# Mutating a nanobody against a VapC family toxin

Target, a type II toxin-antitoxin system VapC family toxin from the TACK group: MILVDTDALIDSLREGKRLGDAISVLTALEYLRGISEEEREEAKRLLEESFDIIGLDNSVILKYCELYEKLRSRGEIVSDADLIIGATAIAKKMKLLTRNYKHFEKLEKYGLILEK

Starting binder, a 118-residue nanobody (VHH): QVQLVESGGGMVQPGGSLRLSCAASGFTFSNFVMSWVRRAPGKGPEWVSTIRAVNNRANYADSVKGRFTISRDNAKNTLYLQMNSLKPEDTALYYCAARTLADLKTHWGQGTQVTVSS

Structure prediction before any mutation:
């Protein structure tokens, strides 16, 4: 199964291709905040029917904390948003589809698998 | 251009079965959320069932749960509705509908008639 970030979601829609199976709740927020208030509920329902939306459950939260500790001990910096997305992919055993390889390459040694 | 063509309707006795098909073209079928909607004589549209674009999970109206099964074959660009234990109140024009996040619009077929009578 493939987790997509926001840019990959937009590419999937623009190209008419199936590029992934799931999105983080962070990606859902980023997409929906750009939708007009009048259309947002329908867009959210359609998003939920198009992708599995992965929240911050216990497995994701604990993985985030584990990765944060490992990165901090090595002096490596990853934004909270990227770390949550990476932790989601690792905890759920998904490949990550992203256009931001440099943001996520630090996580490959901790179990992140990038699609392509 | 999105095209949806329903087929498989007809006349059937109460308790009988029918399988509806919806052939899709002009778009990437696997990215679309697909639904069946029906319109009984003298009534407005009634949602019947939706199948998600991901994992093929389905939802049903209470009136058809346990009797109808929605499915999709992404390799054949085809949506199906298996209708079992048909009742006279299932008599309607059945429409295939497709939706995508790209434009938030619903695309409709022309419908196929299902008639359940003794």
């Amino acid at each position: 199964m493939i987790l997509v970030d926001t840019d990959a979601l937009i590419d999937s829609l623009r190209e008419g291709k199936r590029l992934g199976d799931a999105i983080s709740v962070l990606t859902a927020l980023e997409y929906l905040r750009g939708i007009s208030e009048e259309e947002r509920e329908e867009a959210k329902r359609l998003l939920e029917e198009s992708f599995d939306i992965i929240g911050l459950d216990n497995s994701v939260i604990l993985k985030y904390c584990e990765l944060y500790e490992k990165l901090r001990s090595r002096g490596e910096i990853v934004s909270d948003a990227d770390l949550i997305i990476g932790a989601t992919a690792i905890a759920k055993k998904m490949k990550l589809l992203t256009r931001n390889y440099k943001h996520f390459e630090k996580l490959e040694k901790y179990g992140l698998i990038l699609e392509k | 251009q999105v095209q949806l063509v329903e087929s498989g309707g007809g006349m059937v006795q109460p308790g009988g079965s029918l399988r509806l098909s919806c052939a899709a073209s002009g778009f990437t079928f696997s990215n679309f959320v697909m639904s069946w909607v029906r319109r009984a004589p003298g009534k407005g549209p009634e949602w019947v069932s939706t199948i998600r674009a991901v994992n093929n999970r389905a939802n049903y109206a209470d009136s058809v749960k346990g009797r109808f099964t929605i499915s999709r074959d992404n390799a054949k660009n085809t949506l199906y509705l298996q209708m079992n234990s048909l009742k006279p109140e299932d008599t309607a024009l059945y429409y295939c509908a497709a939706r995508t996040l790209a434009d938030l619009k619903t695309h409709w077929g022309q419908g196929t008639q299902v008639t359940v009578s003794s």

The site combined a target loop running from Gly16 to Asp21 with a helical face bearing Glu42, Ala43, Leu46, Glu49 and Ser50. The nanobody's CDR1 lay along the loop, while CDR2 met the end of the helix and the residues just beyond it. In CDR3, Leu101 rested in a hydrophobic patch formed by target Leu13, Tyr31, Leu46, Leu47 and Phe51. Numbering is sequential along each chain and follows no antibody scheme.

Nothing was measured in a lab: every structure and outcome here was a computational prediction. Each step made one mutation in the incumbent, the best design up to that point.

## 1. S30E

The CDR1 mutation S30E outperformed the starting design in silico. Serine had only grazed target Arg18, whereas the longer glutamate lay against it. An acidic side chain is a natural partner for arginine, so both reach and charge may have helped. Glu30 was carried forward.

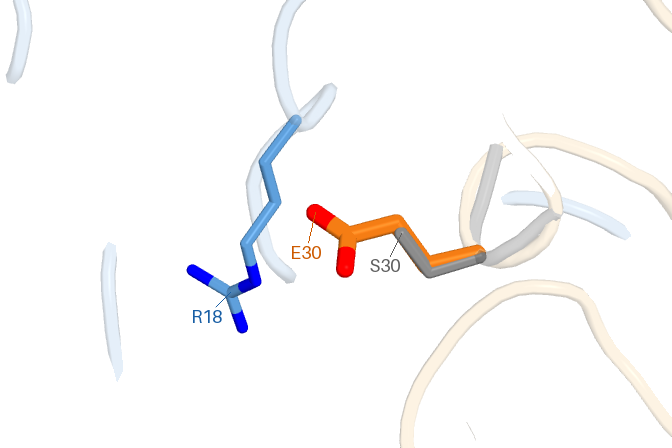
S30E beside target Arg18, with the old side chain in gray, the new one in orange and the target in blue. In every panel, a dashed line is a polar contact in that particular model; the discussion ignores those that don't recur across predictions.

## 2. V54T

V54T, in CDR2, underperformed the incumbent in silico. Valine had fitted against target Asp21, Ser50 and Phe51. Threonine only skimmed Ser50 and the loop from Arg18 to Asp21, and lost Phe51. Trading a methyl group for a hydroxyl probably made a poorer neighbor for that aromatic ring. Val54 stayed.

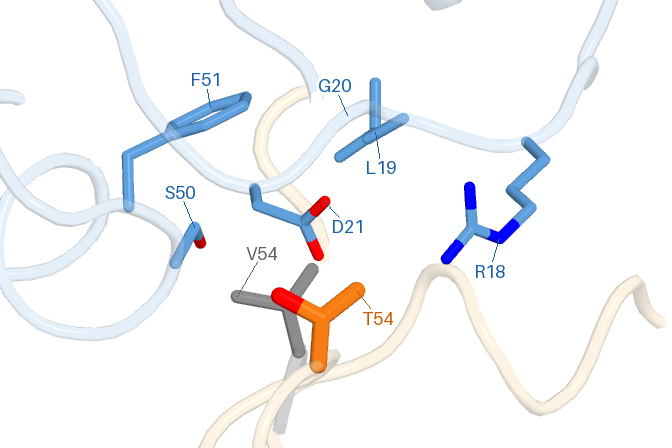
V54T with target Arg18 to Asp21, Ser50 and Phe51.

## 3. A53R

With A53R in CDR2, the design outperformed the incumbent in silico and replaced it. Alanine had made only glancing contact with target Glu49 and Ser50. Arginine lay against Leu19 and Ser50, hydrogen-bonded to the backbones of Gly20 and Ser50, and made a main-chain hydrogen bond with the Glu49 backbone. Binder Ala102 also came to rest on target Leu13. The long side chain appeared to tie the loop and helix together.

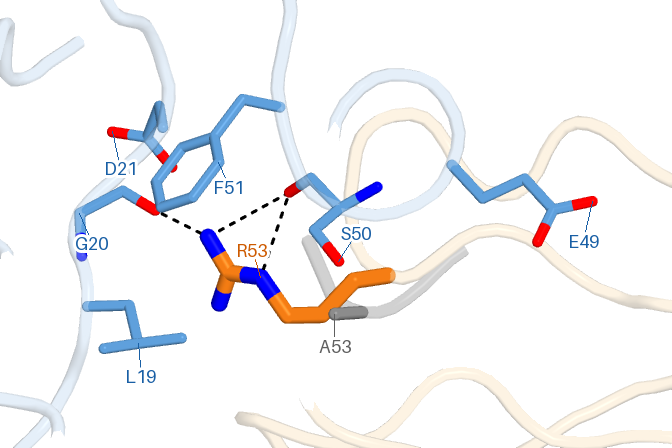
A53R among target Leu19, Gly20, Glu49 and Ser50.

## 4. V33T

The next mutation, V33T in CDR1, underperformed in silico and was dropped. Valine had touched both Leu46 and Glu49 on the target helix, but threonine kept only Glu49. The contact between binder Ala102 and target Leu13 also went. Since the two side chains are similar in size, added polarity beside Leu46 was the likelier cause.

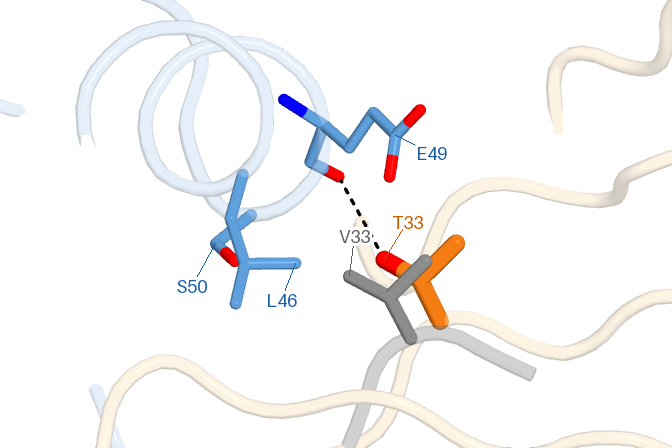
V33T facing target Leu46, Glu49 and Ser50.

## 5. N31V

N31V, also in CDR1, underperformed the incumbent in silico. Asparagine had hydrogen-bonded to the backbones of target Lys17 and Leu19 while resting against Arg18 and Leu19. Valine preserved the packing, but its side chain cannot form hydrogen bonds, and losing them plausibly explained the result. Asn31 was retained.

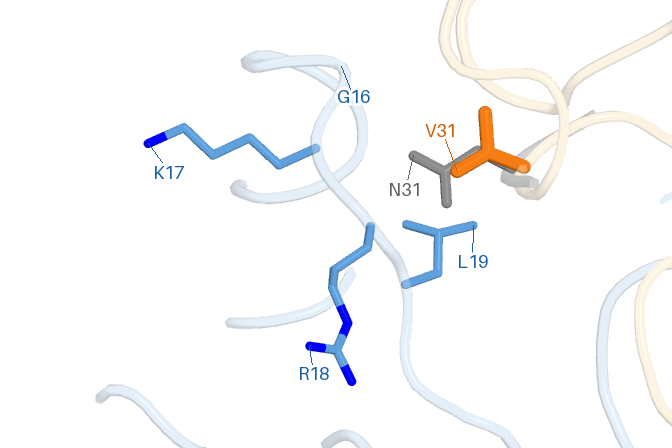
N31V along the target loop from Gly16 to Leu19.

## 6. N31R

N31R put a long, charged side chain at the same position and underperformed in silico. Arginine kept a hydrogen bond to the target Lys17 backbone, added one to that of Ser12 and touched Gly16 and Leu19, but lost the bond to Leu19. Nearby, binder Thr28 lost its bond to target Gly16, and binder Glu30 lost the packing and salt bridge it had by then with Arg18. Arginine seemed too large to fit without disturbing its neighbors, and Asn31 stayed.

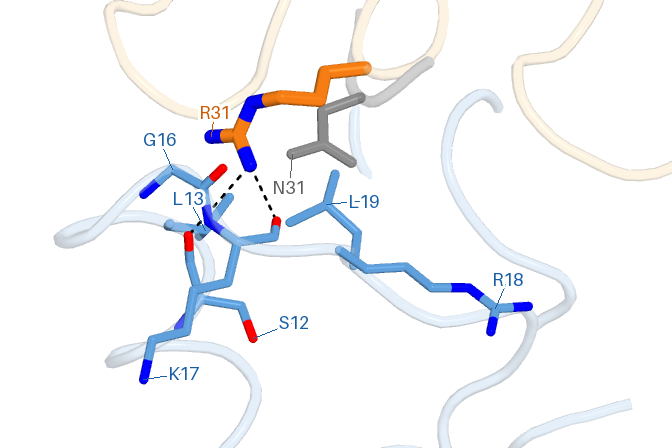
N31R with target Ser12, Leu13 and Gly16 to Leu19.

## 7. R53H

R53H, in CDR2, underperformed the incumbent in silico by a wide margin. Histidine still bonded to the backbones of target Gly20 and Ser50, but gave up the packing against Leu19 and Ser50 and the main-chain bond to Glu49. Binder Ala102 also left target Leu13. New contacts from binder Thr28 to target Gly16, and from binder Arg52 to target Ser50 and Phe51, evidently did not compensate. Arg53 was kept.

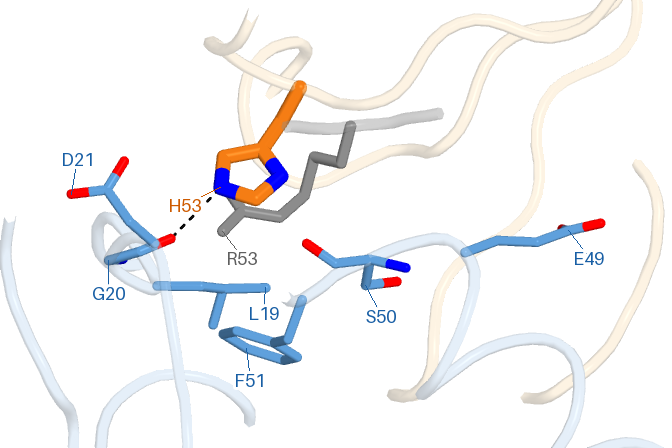
R53H near target Leu19, Gly20, Glu49 and Ser50.

## 8. T28L

T28L, in CDR1, outperformed the incumbent in silico. Threonine's hydrogen bond to the target Gly16 backbone gave way to leucine resting against Lys17 and Arg18. Both are charged at their tips but have long hydrocarbon stems, which may suit a nonpolar partner. The gain came even though binder Leu101 lost its backbone hydrogen bond to target Tyr31 and binder Ala102 lost contact with Leu13. The incumbent now carried S30E/A53R/T28L.

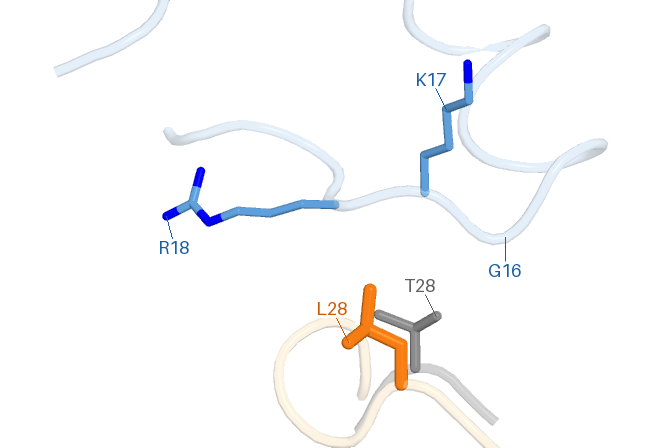
T28L beside target Gly16, Lys17 and Arg18.

## 9. R53P

R53P strongly underperformed the new incumbent in silico and was discarded. Proline touched only target Ser50, losing Leu19 and all of arginine's hydrogen bonds, as might be expected of a short residue with no hydrogen-bond donor. Elsewhere, binder Arg57 gained a salt bridge with target Asp52, while binder Arg99 came near the like-charged target Arg45.

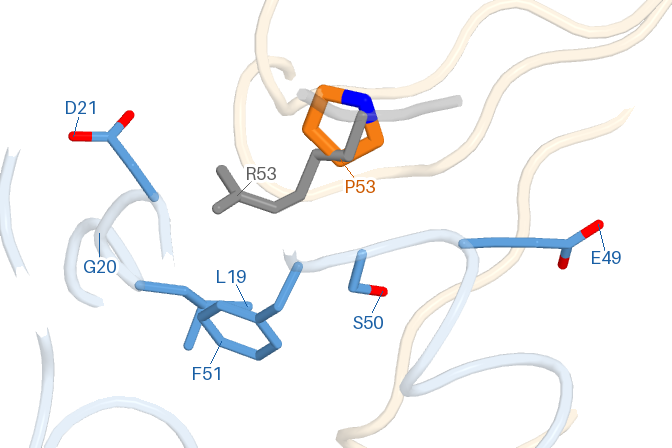
R53P with target Leu19 to Asp21 and Glu49 to Phe51.

## 10. R53S

The serine variant, R53S, underperformed heavily in silico. It preserved the main-chain bond to target Glu49 and a hydrogen bond to the Ser50 backbone, but lost the packing against Leu19 and Ser50 and the bond to Gly20. A small polar residue apparently could hold the helix end without reaching the loop. Arg53 remained.

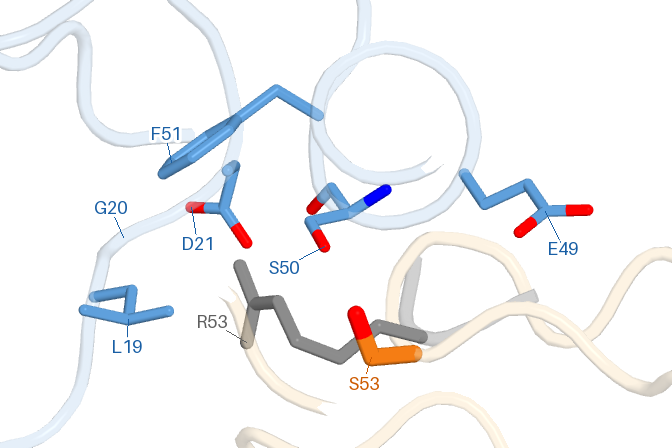
R53S among target Leu19, Gly20, Glu49 and Ser50.

## 11. N31F

In CDR1, N31F underperformed the incumbent in silico and was not adopted. The ring lay against target Gly16, Lys17 and Leu19 but made neither of asparagine's bonds to the loop backbone. Binder Leu28 and Glu30 both lost their hold on target Arg18, including the salt bridge. As with arginine here, extra bulk seemed to come at the neighbors' expense.

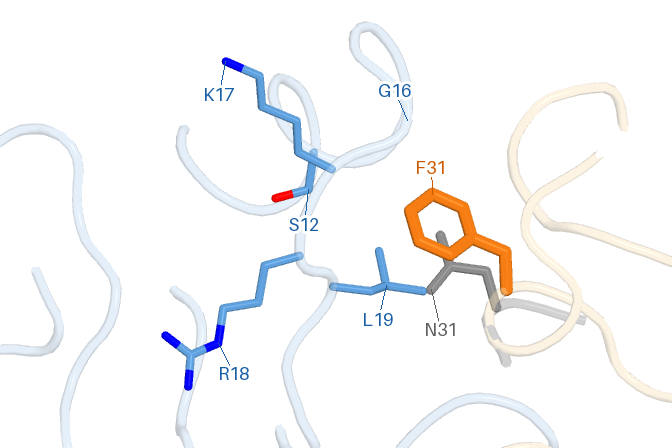
N31F with target Ser12 and Gly16 to Leu19.

## 12. R53A

R53A restored the starting residue and underperformed in silico by a large margin. Of this position's contacts, only the main-chain hydrogen bond to target Glu49 survived. The reversal agreed with step 3 and indicated that the arginine side chain still mattered with Leu28 in the binder. The incumbent stood.

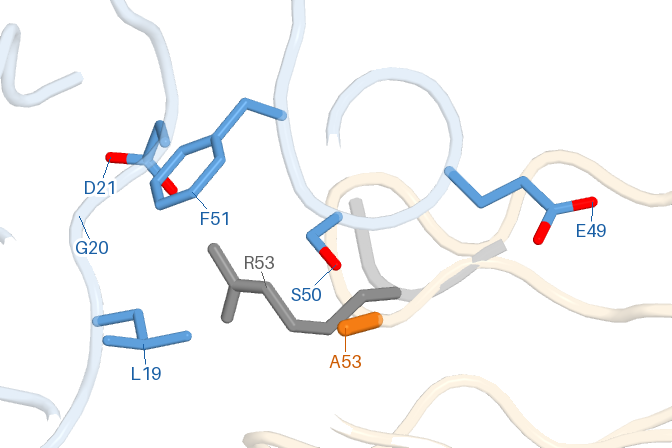
R53A facing target Leu19, Gly20, Glu49 and Ser50.

## 13. R53H

R53H, this time in the design carrying Leu28, again underperformed sharply in silico. Histidine bonded to the target Gly20 and Ser50 backbones and now kept the Ser50 packing, yet still lacked the Leu19 contact and the Glu49 bond. Binder Leu28 came away from target Arg18, binder Arg57 paired with target Asp52, and binder Arg99 approached target Arg45. Reproducing only some of arginine's contacts appeared insufficient, so Arg53 stayed.

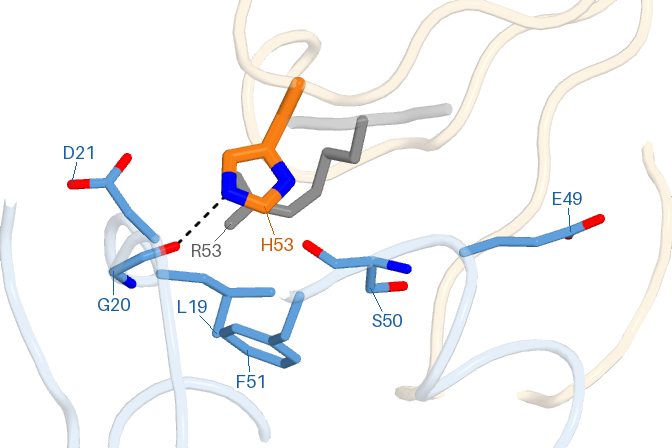
R53H with target Leu19 to Asp21 and Glu49 to Phe51.

## 14. R99A

The CDR3 mutation R99A underperformed the incumbent in silico. Arginine had formed salt bridges with target Glu42 and Glu49 while lying across Leu46 between them. Alanine kept only the Leu46 contact, which pointed to the lost charge pairing as the cost. Arg99 was retained.

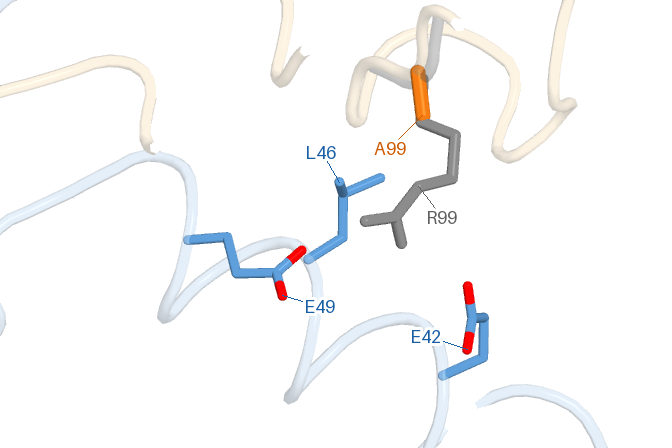
R99A opposite target Glu42, Leu46 and Glu49.

## 15. R53Y

With R53Y in CDR2, the design greatly underperformed in silico and was set aside. Tyrosine retained just the hydrogen bond to the target Gly20 backbone, although binder Leu101 regained its backbone bond to target Tyr31. Size alone did not seem to be enough, perhaps because a rigid ring cannot follow the path of a flexible arginine.

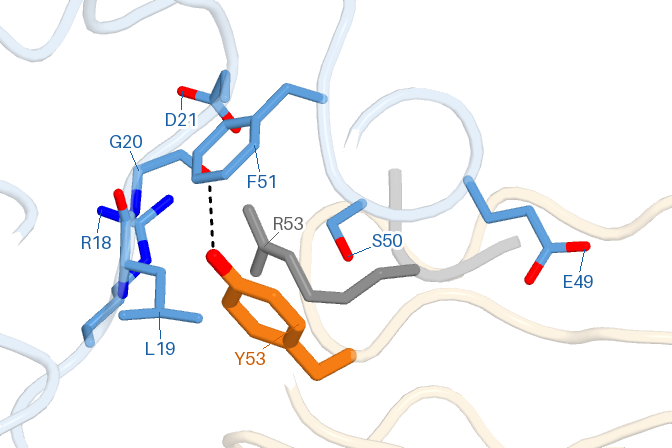
R53Y with target Arg18 to Asp21 and Glu49 to Phe51.

## 16. L28W

L28W enlarged a CDR1 side chain and underperformed the incumbent in silico. Tryptophan stayed against target Arg18 and hydrogen-bonded to the Gly16 backbone, but lost Lys17. Threonine had also bonded to Gly16 and fared worse than leucine, suggesting that contact with both Lys17 and Arg18 was worth more than that bond. Leu28 was kept.

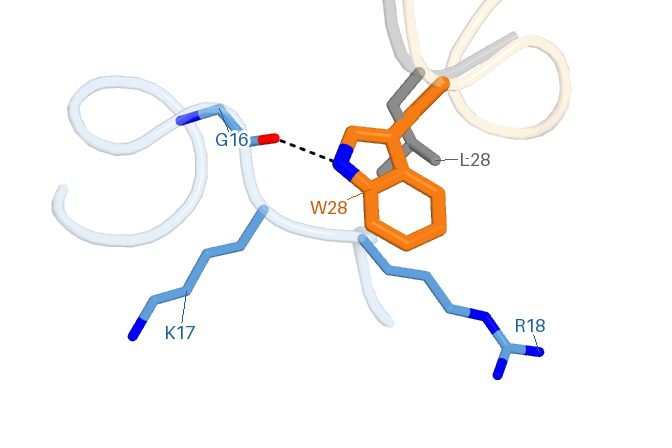
L28W beside target Gly16, Lys17 and Arg18.

## 17. V33A

V33A, in CDR1, underperformed in silico, leaving Val33 in place. Like threonine, alanine kept target Glu49 and lost Leu46. Binder Thr50 picked up a contact with Glu49, and binder Arg99 drew close to the positive target Arg45. With both a polar and a smaller replacement missing Leu46, that hydrophobic contact looked like valine's main contribution.

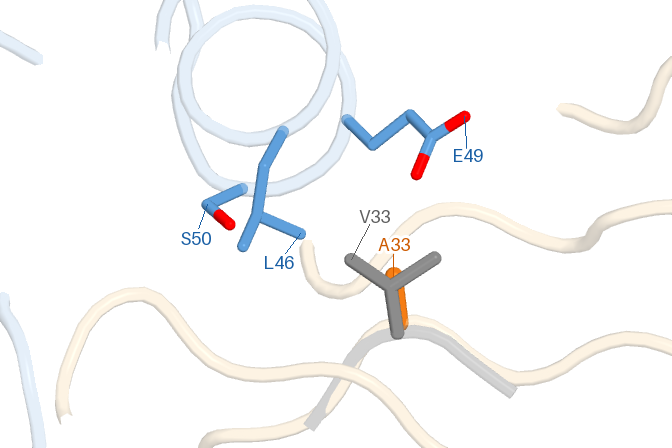
V33A facing target Leu46, Glu49 and Ser50.

## 18. N31G

N31G removed a CDR1 side chain altogether and underperformed severely in silico. Glycine merely brushed target Leu19 and made no hydrogen bonds to the loop, and binder Leu28 and Glu30 no longer lay against Arg18. Valine, arginine and phenylalanine had each retained some packing here, which may be why they cost less. Added backbone flexibility could also have contributed. Asn31 remained.

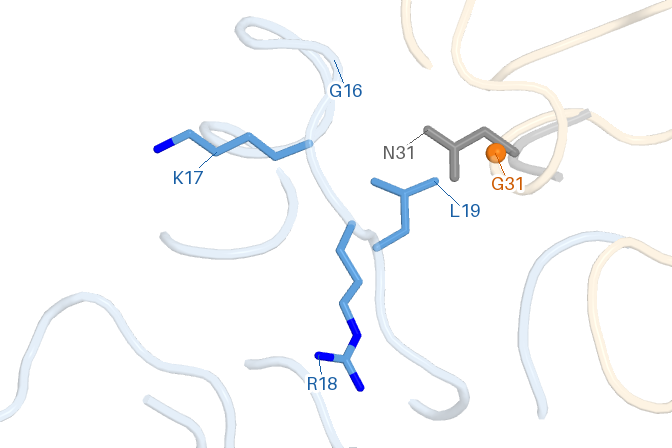
N31G along target Gly16, Lys17, Arg18 and Leu19.

## 19. R99G

In CDR3, R99G underperformed the incumbent in silico and was not carried forward. The salt bridges to target Glu42 and Glu49 disappeared, and only a faint contact with Leu46 was left. Alanine had kept Leu46 and also underperformed, so the missing salt bridges were the likeliest shared cause.

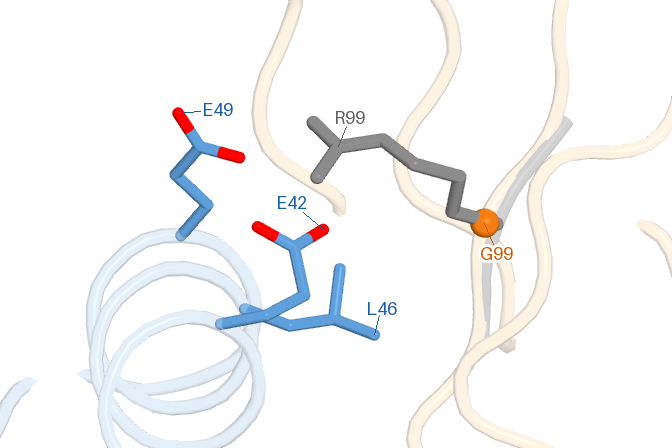
R99G opposite target Glu42, Leu46 and Glu49.

## The final design

The best design overall carried T28L/S30E/A53R. It far outperformed the starting nanobody in silico, and its interface was predicted with moderate confidence.

Final sequence: QVQLVESGGGMVQPGGSLRLSCAASGFLFENFVMSWVRRAPGKGPEWVSTIRRVNNRANYADSVKGRFTISRDNAKNTLYLQMNSLKPEDTALYYCAARTLADLKTHWGQGTQVTVSS

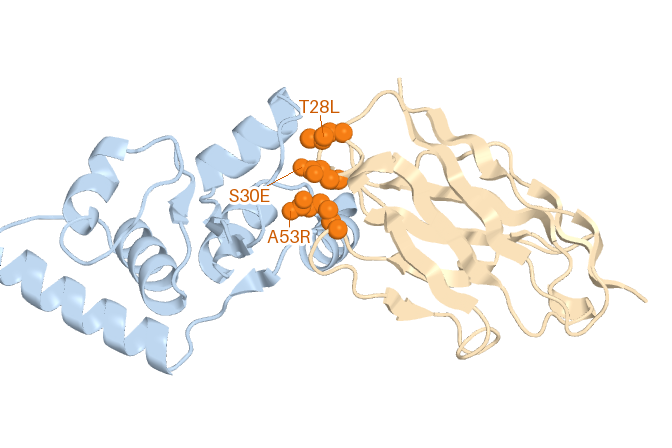
The whole final complex, with the target in pale blue, the binder in pale orange and the T28L/S30E/A53R side chains as orange spheres.

## What this target wants from a binder

The predictions favored a binder that held the target's loop and helix at once. Binder position 53 was the most consistently sensitive, and called for an arginine spanning from target Leu19 and Gly20 to Glu49 and Ser50. Histidine, proline, serine, alanine and tyrosine all lost the Leu19 contact, and all fared far worse.

Along the loop, the favored binder residues were an aliphatic Leu28 against target Lys17 and Arg18, an acidic Glu30 paired with Arg18, and a compact, polar Asn31 bonded to the backbone. On the helix, they were a nonpolar Val33 against target Leu46 and a positive Arg99 between Glu42 and Glu49, with a nonpolar Val54 just beyond it at target Phe51. Binder Leu101 occupied the hydrophobic patch, while Leu104 met target Ala43 and Arg52 met target Glu49, but these three were never varied, so their preferences remained untested.

The predictions argued against replacing binder Arg53, removing the charge at 99, putting threonine at 33 or 54, shrinking 33, or enlarging 28 to tryptophan. At 31, they disfavored nonpolar or bulky side chains, and glycine most of all.